Side-chain swaps in a minibinder against an HTH cro/C1-type protein

The target was an HTH cro/C1-type domain-containing protein, possibly represented here by just one of its domains. Helix-turn-helix folds of this family typically bind DNA.

Target sequence: MALKTRMKEYRARYQMSQEDLAGLVGVRRETIGNLEKGRYNPSLKLAMDIARVFETTVEELFWFTEE

The starting binder, a 94-residue miniprotein: MLLSDLEVAEKLYEIVKKAVEKAEGLSASEQKVIWLEAKEKIREVVEENGLPEYGINAIEFLEEAANEKDERKSFTIVKSIAVFFKLLVIALSS

Here is the predicted structure of the unmutated complex.
Amino acid sequence: MALKTRMKEYRARYQMSQEDLAGLVGVRRETIGNLEKGRYNPSLKLAMDIARVFETTVEELFWFTEE
Amino acid sequence: MLLSDLEVAEKLYEIVKKAVEKAEGLSASEQKVIWLEAKEKIREVVEENGLPEYGINAIEFLEEAANEKDERKSFTIVKSIAVFFKLLVIALSS
């Protein structure tokens, strides 16, 4: 099971760097980078805050794939 | 004796999933009643099981959804909670 995200796509739409998004949601840039790589599962608060920045949903941003 | 993390996540998922199903297509004022009922059910589980942070956060977001005047935004908040708990159950089941 691997966590997948569309965060990089959404950041590009809003012309945001990882650092820009990290600042908006109150985390370090490395936290955003690792999340985009699917290296860990976000907290509920982090997932919701990111979805809110992009005016989208957790469903649009995160999912698991079987491999 | 406390429930396991997986058991708690499953209970929270079922509470929020049922709330979303009941609320779909309703006005913001109708949704508010449903969100507040779900919040109280989640509070009971959380208080009996060590105050898990994701449960506390869900309560806070349900309160926010209940105060949201736009039914689409309100519904989206709670749908996102449901999806998060579904993902949490998957992660804990691995």
């Amino acid at each position: 099971m691997a966590l997948k995200t569309r965060m990089k796509e959404y950041r590009a739409r809003y012309q945001m760097s990882q650092e820009d998004l990290a600042g908006l949601v109150g985390v370090r840039r490395e936290t955003i980078g690792n999340l985009e790589k699917g290296r860990y599962n976000p907290s509920l608060k982090l997932a919701m805050d990111i979805a809110r920045v992009f005016e989208t949903t957790v469903e649009e941003l995160f999912w698991f794939t079987e491999e | 004796m406390l429930l396991s993390d997986l058991e708690v996540a499953e209970k929270l998922y079922e509470i929020v999933k049922k709330a979303v199903e009941k609320a779909e297509g309703l006005s913001a004022s109708e949704q508010k009643v449903i969100w507040l009922e779900a919040k109280e059910k989640i509070r009971e589980v959380v208080e009996e099981n060590g105050l898990p942070e994701y449960g506390i956060n869900a309560i806070e977001f349900l309160e926010e959804a209940a105060n949201e005047k736009d039914e689409r935004k309100s519904f989206t908040i709670v749908k996102s909670i449901a999806v998060f708990f579904k993902l949490l159950v998957i992660a804990l089941s691995s």

The site lay mostly in the target's C-terminal half. It included a helical surface bearing L44, K45, M48, R52, V58 and E59, the loop around P42 and S43, and an aromatic strand made of F62, W63 and F64. The binder faced it with helices 3 and 4.

All structures here were models, and every verdict on binding came from a computed interface score rather than a measurement. Each design was made from, and compared with, the best one so far, called the template.

1. F61L with F84S greatly reduced predicted binding. In the template, binder F61 on helix 3 lay against target L44, K45, M48 and R52, while F84 on helix 4 covered target S43 and L44. The variant could not be placed with confidence. Removing both rings probably stripped too much nonpolar surface from around target L44, and the starting design remained the template.

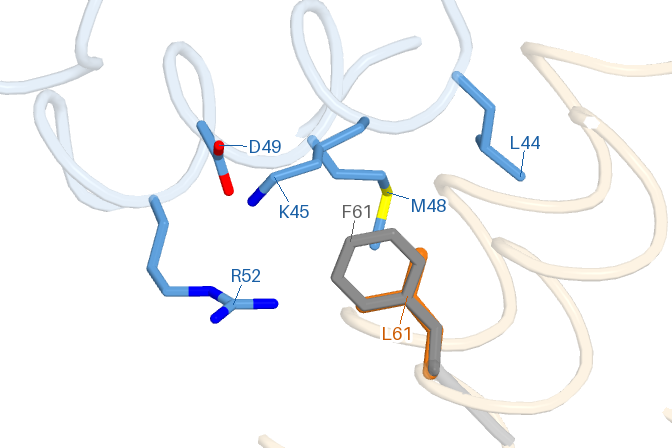
F61L, with the variant laid onto the earlier design's pose, near target L44, K45, M48 and R52; the old side chain is gray, the new one orange and the target's residues blue. Each close-up shows one of several predicted models, with close polar atoms joined by dashes; only those that persist from model to model count as bonds in the text.

2. L87E and A91L, both on helix 4, were computed to be strongly unfavorable. Binder L87 had touched target F62, W63 and F64, but the glutamate kept only F64. Leucine at 91 gave up the alanine's contact with F64 and merely grazed target M1 and N41, and binder I90 lost F64 too. A carboxylate is a poor partner for this nonpolar strand, though the extra bulk at 91 may also have dislodged the helix end.

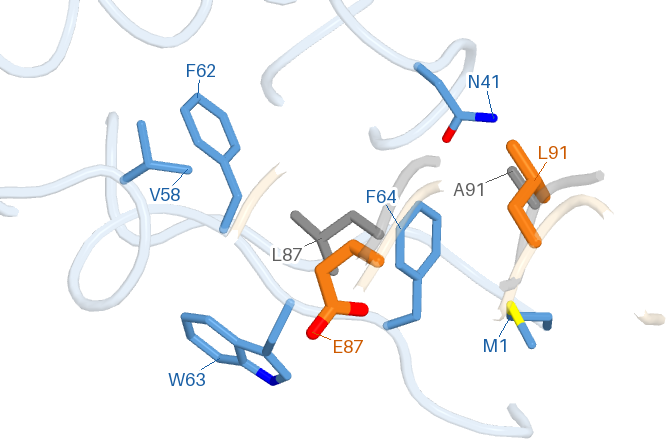
L87E and A91L beside target M1, N41, F62, W63 and F64.

3. With A58I and S80T, the modelled interaction got much weaker. Binder S80 had nestled against target M48 and V58 and hydrogen-bonded to the V58 backbone, whereas binder A58 only brushed target L44. No reliable pose emerged. Both new side chains branch at the beta carbon, which is awkward in a helix and could have crowded a close fit.

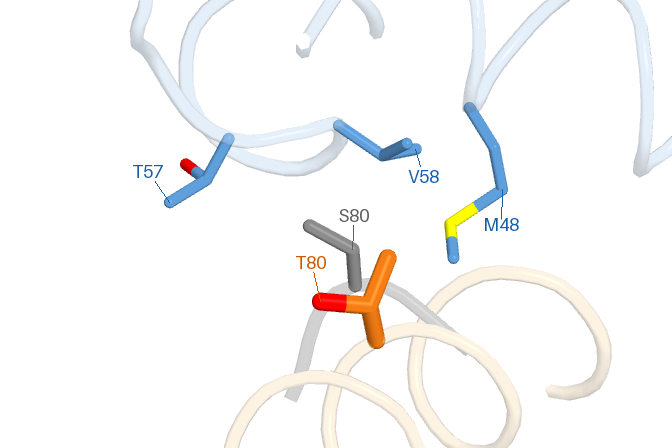
S80T next to target M48, T57 and V58.

4. The design carrying Y54M and F84M was inferior by the score. Binder position 54 stayed at the fringe of target L44. Methionine at 84 traded target S43 for P42, A47 and V58 while keeping L44. Binder K79 and I81 picked up target E59 and L44, respectively, but binder F61 slipped off target R52. The wider spread of contacts did not pay, perhaps because a flexible chain filled the space less firmly than a ring.

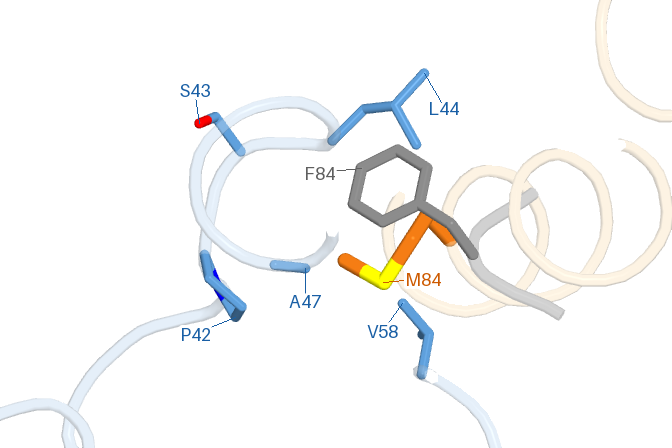
F84M among target P42, S43, L44, A47 and V58.

5. Combining F61N with F84L was predicted to be severely damaging. The model gave no trustworthy placement for this binder. As in design 1, both phenylalanines flanking target L44 had gone. Keeping position 84 hydrophobic was evidently not enough when a small polar amide replaced the broad ring at 61.

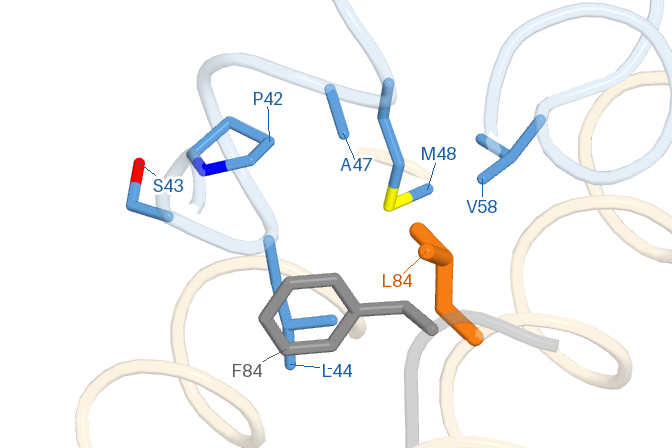
F84L with target P42, S43, L44, A47, M48 and V58.

6. Predicted binding fell with E64D and A91V. Binder E64 on helix 3 had formed a salt bridge with target R52, and the aspartate, shorter by a methylene, made no lasting contact. Valine at 91 still touched target F64, but binder L87 lost target W63. Either the missing ion pair or a nudge from the larger valine could have been responsible.

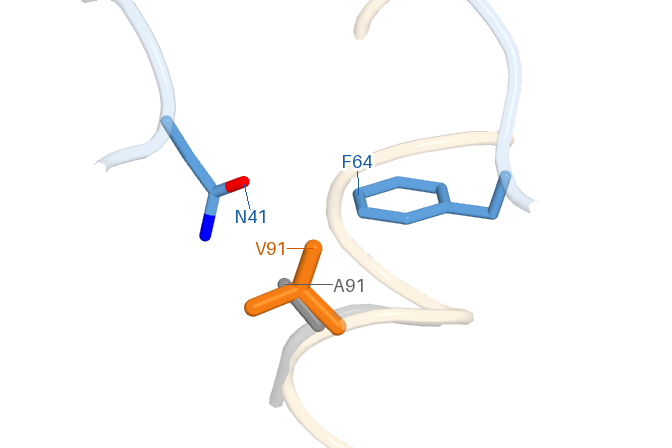
A91V near target N41 and F64.

7. E64W together with V83K scored far below the template. Tryptophan lay against target R52 in place of the salt bridge, and binder F61 lost its own contact with that arginine. Lysine at 83, on helix 4, touched target V58 and E59 as valine had, but no salt bridge to E59 appeared. The indole may have displaced R52 from F61, although the lysine's share of the loss was unknown.

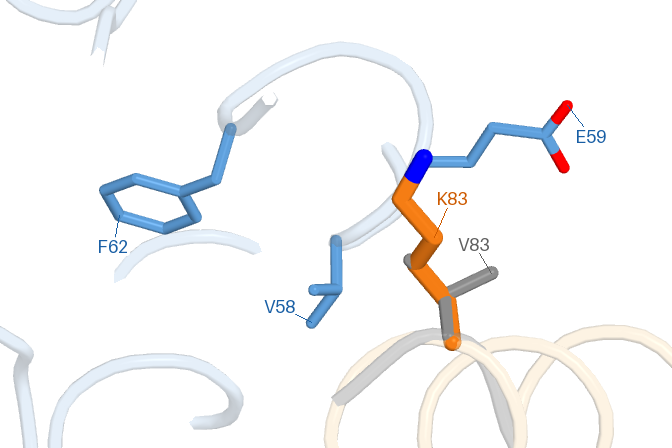
V83K facing target V58, E59 and F62.

8. I56E and N57Q on helix 3 left predicted binding essentially unchanged. Binder position 56 had no persistent contact before or after. Binder N57 had touched only target L44, while the longer glutamine lay against both L44 and K45 and hydrogen-bonded to their backbone. These bonds brought no net gain, possibly because they only replaced bonds to water, and the pair was not carried forward.

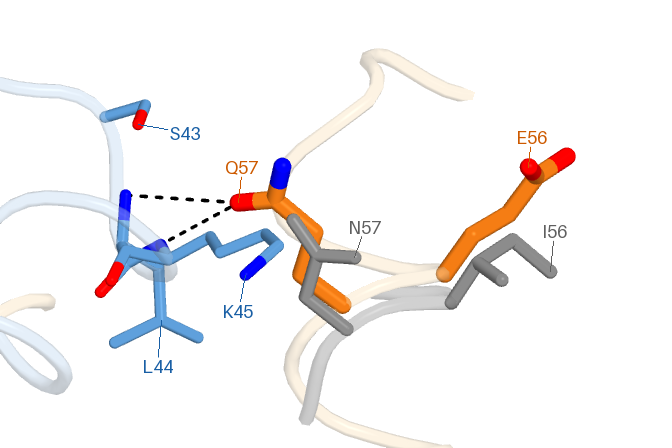
N57Q and I56E near target S43, L44 and K45.

9. N57A with F84W improved predicted binding, and this design became the template. Alanine at binder position 57 kept the contact with target L44. Tryptophan at 84 retained the packing on target S43 and L44 and added a hydrogen bond to the backbone of target P42. An indole plausibly suited this spot because it offers an NH donor as well as a flat nonpolar face. Alanine also favors a helix more than asparagine does, so both swaps may have contributed.

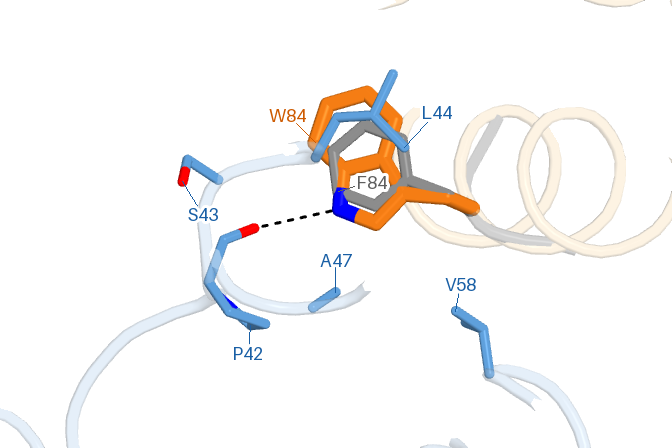
F84W against target P42, S43, L44, A47 and V58.

10. The pair A58G and W84Q was computed to be highly unfavorable. No dependable pose was found. Glutamine can donate a hydrogen bond, but it lacks the ring that binder W84 had laid over target S43 and L44. Glycine at binder position 58, where alanine hardly reached the target, may also have loosened helix 3.

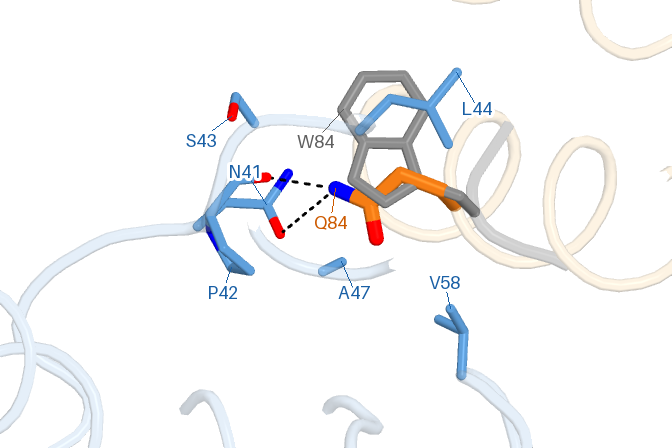
W84Q near target N41, P42, S43, L44, A47 and V58.

11. The modelled interaction weakened sharply with I81A and L87Q. Binder I81 had only skimmed target L44 and M48, while L87 in this template rested on target F62 and F64. The variant's position on the target was uncertain. As in design 2, a polar group at 87 seemed ill matched to the aromatic strand, though shrinking I81 could have disturbed the binder's own packing.

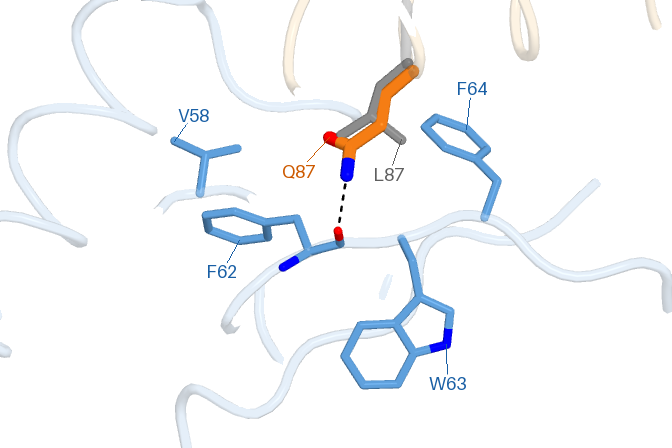
L87Q beside target V58, F62, W63 and F64.

12. A57W and F61S produced a steep drop in predicted binding. Again the model could not settle on a pose. Serine was presumably too small and polar to cover the stretch from target L44 to R52 that binder F61 had occupied. A new ring one helical turn away, where alanine had touched target L44, did not make up for it and may have got in the way.

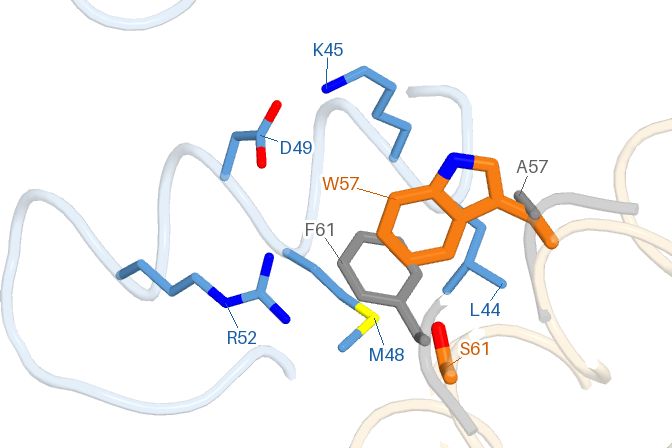
F61S and A57W with target L44, K45, M48, D49 and R52.

13. V83G and L87I were predicted to be tolerated, scoring about level with the template. Glycine at 83 kept only a faint touch on target V58 and E59, while binder W84 gained a contact with V58. Isoleucine at 87 held target F62 and F64 as leucine had. This suggested that the valine was dispensable and that hydrophobic character mattered more at 87 than exact shape. The template stayed as it was.

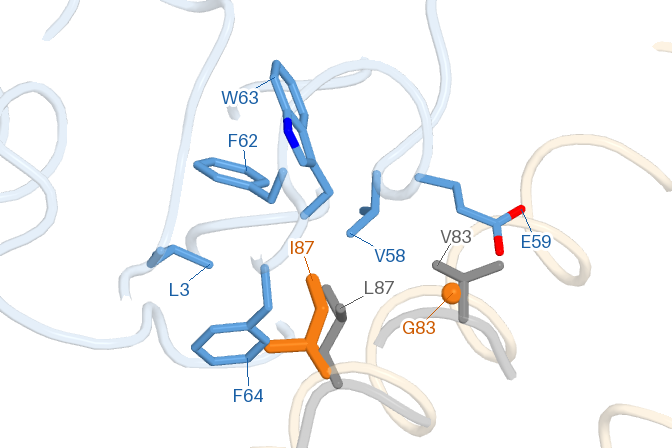
L87I and V83G near target V58, E59, F62, W63 and F64.

14. E64D with I77V made no real difference to predicted binding, and neither swap was kept. Aspartate again failed to hold target R52. Valine at 77, on helix 4, preserved the contact with target M48, and binder I81 came to rest on target L44. The salt bridge therefore looked expendable here. That cast some suspicion on A91V in design 6, although the templates differed.

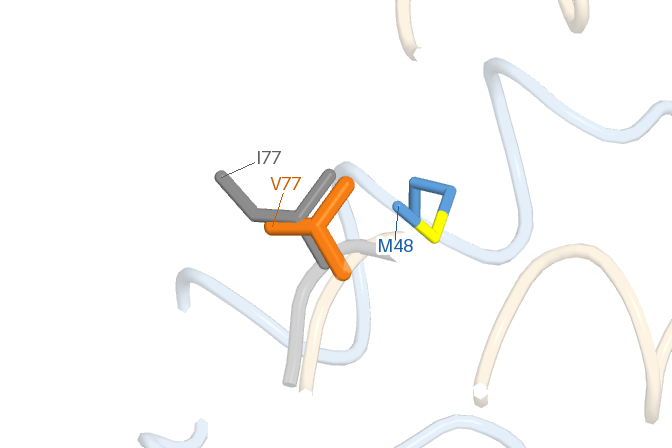
I77V against target M48.

15. I81F plus I90L was markedly inferior by the score. Phenylalanine at 81 turned a glancing contact with target L44 and M48 into full packing, and leucine at 90 still met target F64. However, binder S80 no longer packed against target V58. The ring may have propped helix 4 away from the surface, but the contacts alone hardly explained so large a loss.

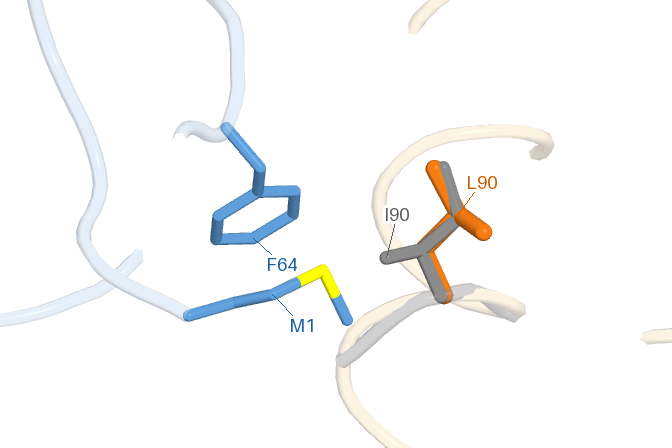
I90L between target M1 and F64.

16. Swapping in E64N and W84M was predicted to do heavy damage. The complex could not be modelled with confidence. Binder position 64 lost the charge that paired with target R52, and 84 lost both its ring and its donor to the target P42 backbone. Since design 14 had managed without the salt bridge, the missing tryptophan was the likelier cause.

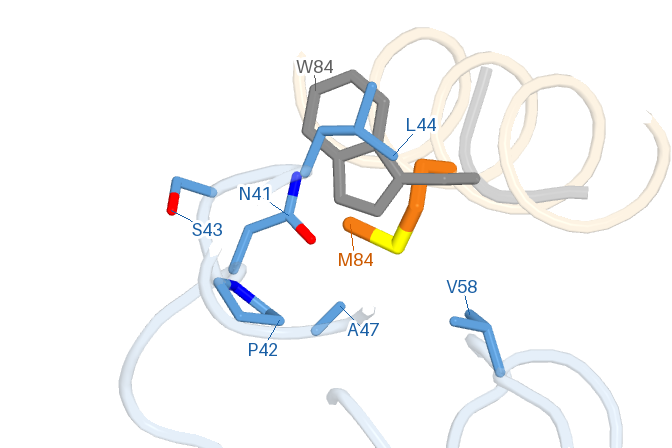
W84M near target N41, P42, S43, L44, A47 and V58.

17. S80N and I90M were computed to be favorable, giving a new template. Asparagine at binder position 80 did what serine had, packing on target M48 and V58 and hydrogen-bonding to the V58 backbone. Methionine at 90 kept target F64 and also reached target M1. The amide may have made that bond with better geometry, or the longer methionine may have buried more surface; the two were not tested apart.

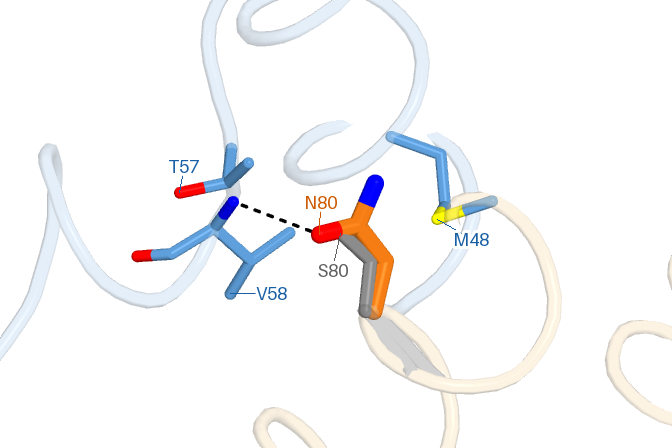
S80N next to target M48, T57 and V58.

18. Introducing N80W and S94W made the modelled interaction far weaker. No convincing pose remained. Binder N80 had sat close to target M48 and the V58 backbone, where an indole was probably too large. Binder S94, at the C-terminal tip, had scarcely touched target M1, so position 80 seemed the more likely source of trouble.

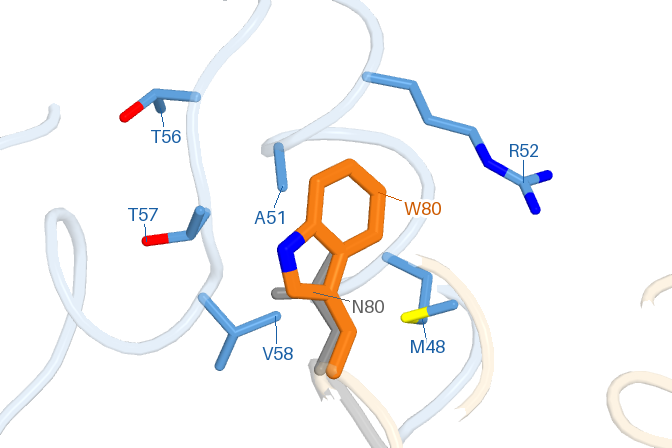
N80W among target M48, A51, R52, T56, T57 and V58.

19. Under E64Y and V83I, predicted binding was greatly reduced. Tyrosine gave up the salt bridge to target R52 and found no stable contact, while isoleucine touched target V58 and E59 as valine had. Binder F61 lost target R52, just as in design 7. Both designs put a ring at 64 and a larger residue at 83, so crowding at either position remained possible.

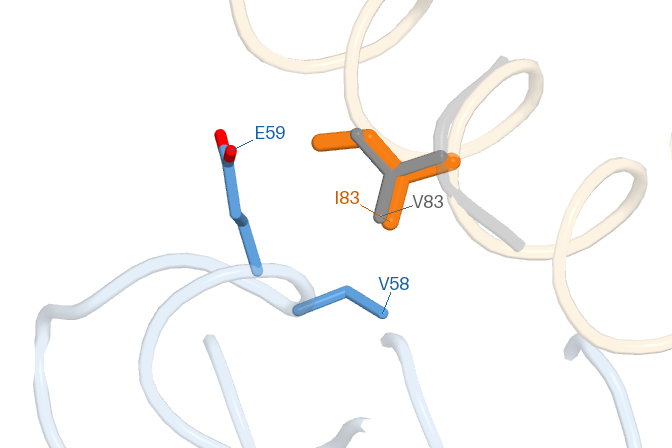
V83I facing target V58 and E59.

The best design overall was design 17, which carried N57A, S80N, F84W and I90M. It was far superior to the starting binder by the score, and its interface was predicted with confidence.

Final sequence: MLLSDLEVAEKLYEIVKKAVEKAEGLSASEQKVIWLEAKEKIREVVEENGLPEYGIAAIEFLEEAANEKDERKSFTIVKNIAVWFKLLVMALSS

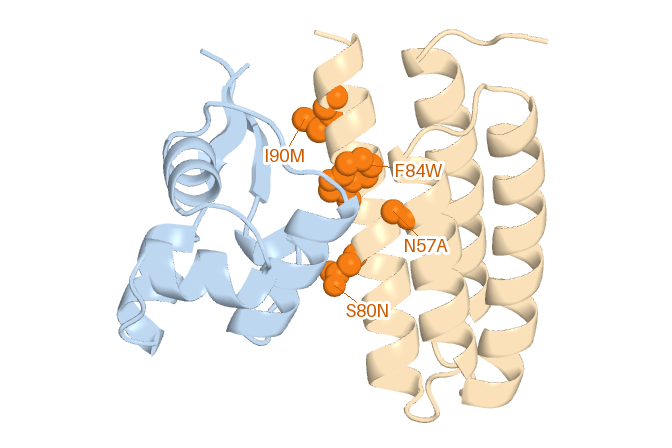
The whole final complex, with the target pale blue, the binder pale orange and the side chains that differ from the start shown as orange spheres.

For this target, the predictions favored an aromatic residue on either side of target L44: phenylalanine at binder position 61, extending across M48 to R52, and tryptophan at 84, bonding to the P42 backbone. At binder 80 they favored a compact hydrogen-bonding side chain, asparagine or serine, against the target V58 backbone. The target's aromatic strand was best met by leucine or isoleucine at 87, with methionine at 90 and alanine at 91. Alanine served at binder 57, and glutamate at 64 paired with target R52, though that bridge appeared optional.

The changes to avoid, by these predictions, were losing the ring at binder 61 or 84, polar residues at 87, threonine or tryptophan at 80, aromatics at 64 and larger side chains at 83 or 91. Replacing binder A58 or I81 also went badly each time. Because every swap came with a partner, these preferences remained inferences from paired changes.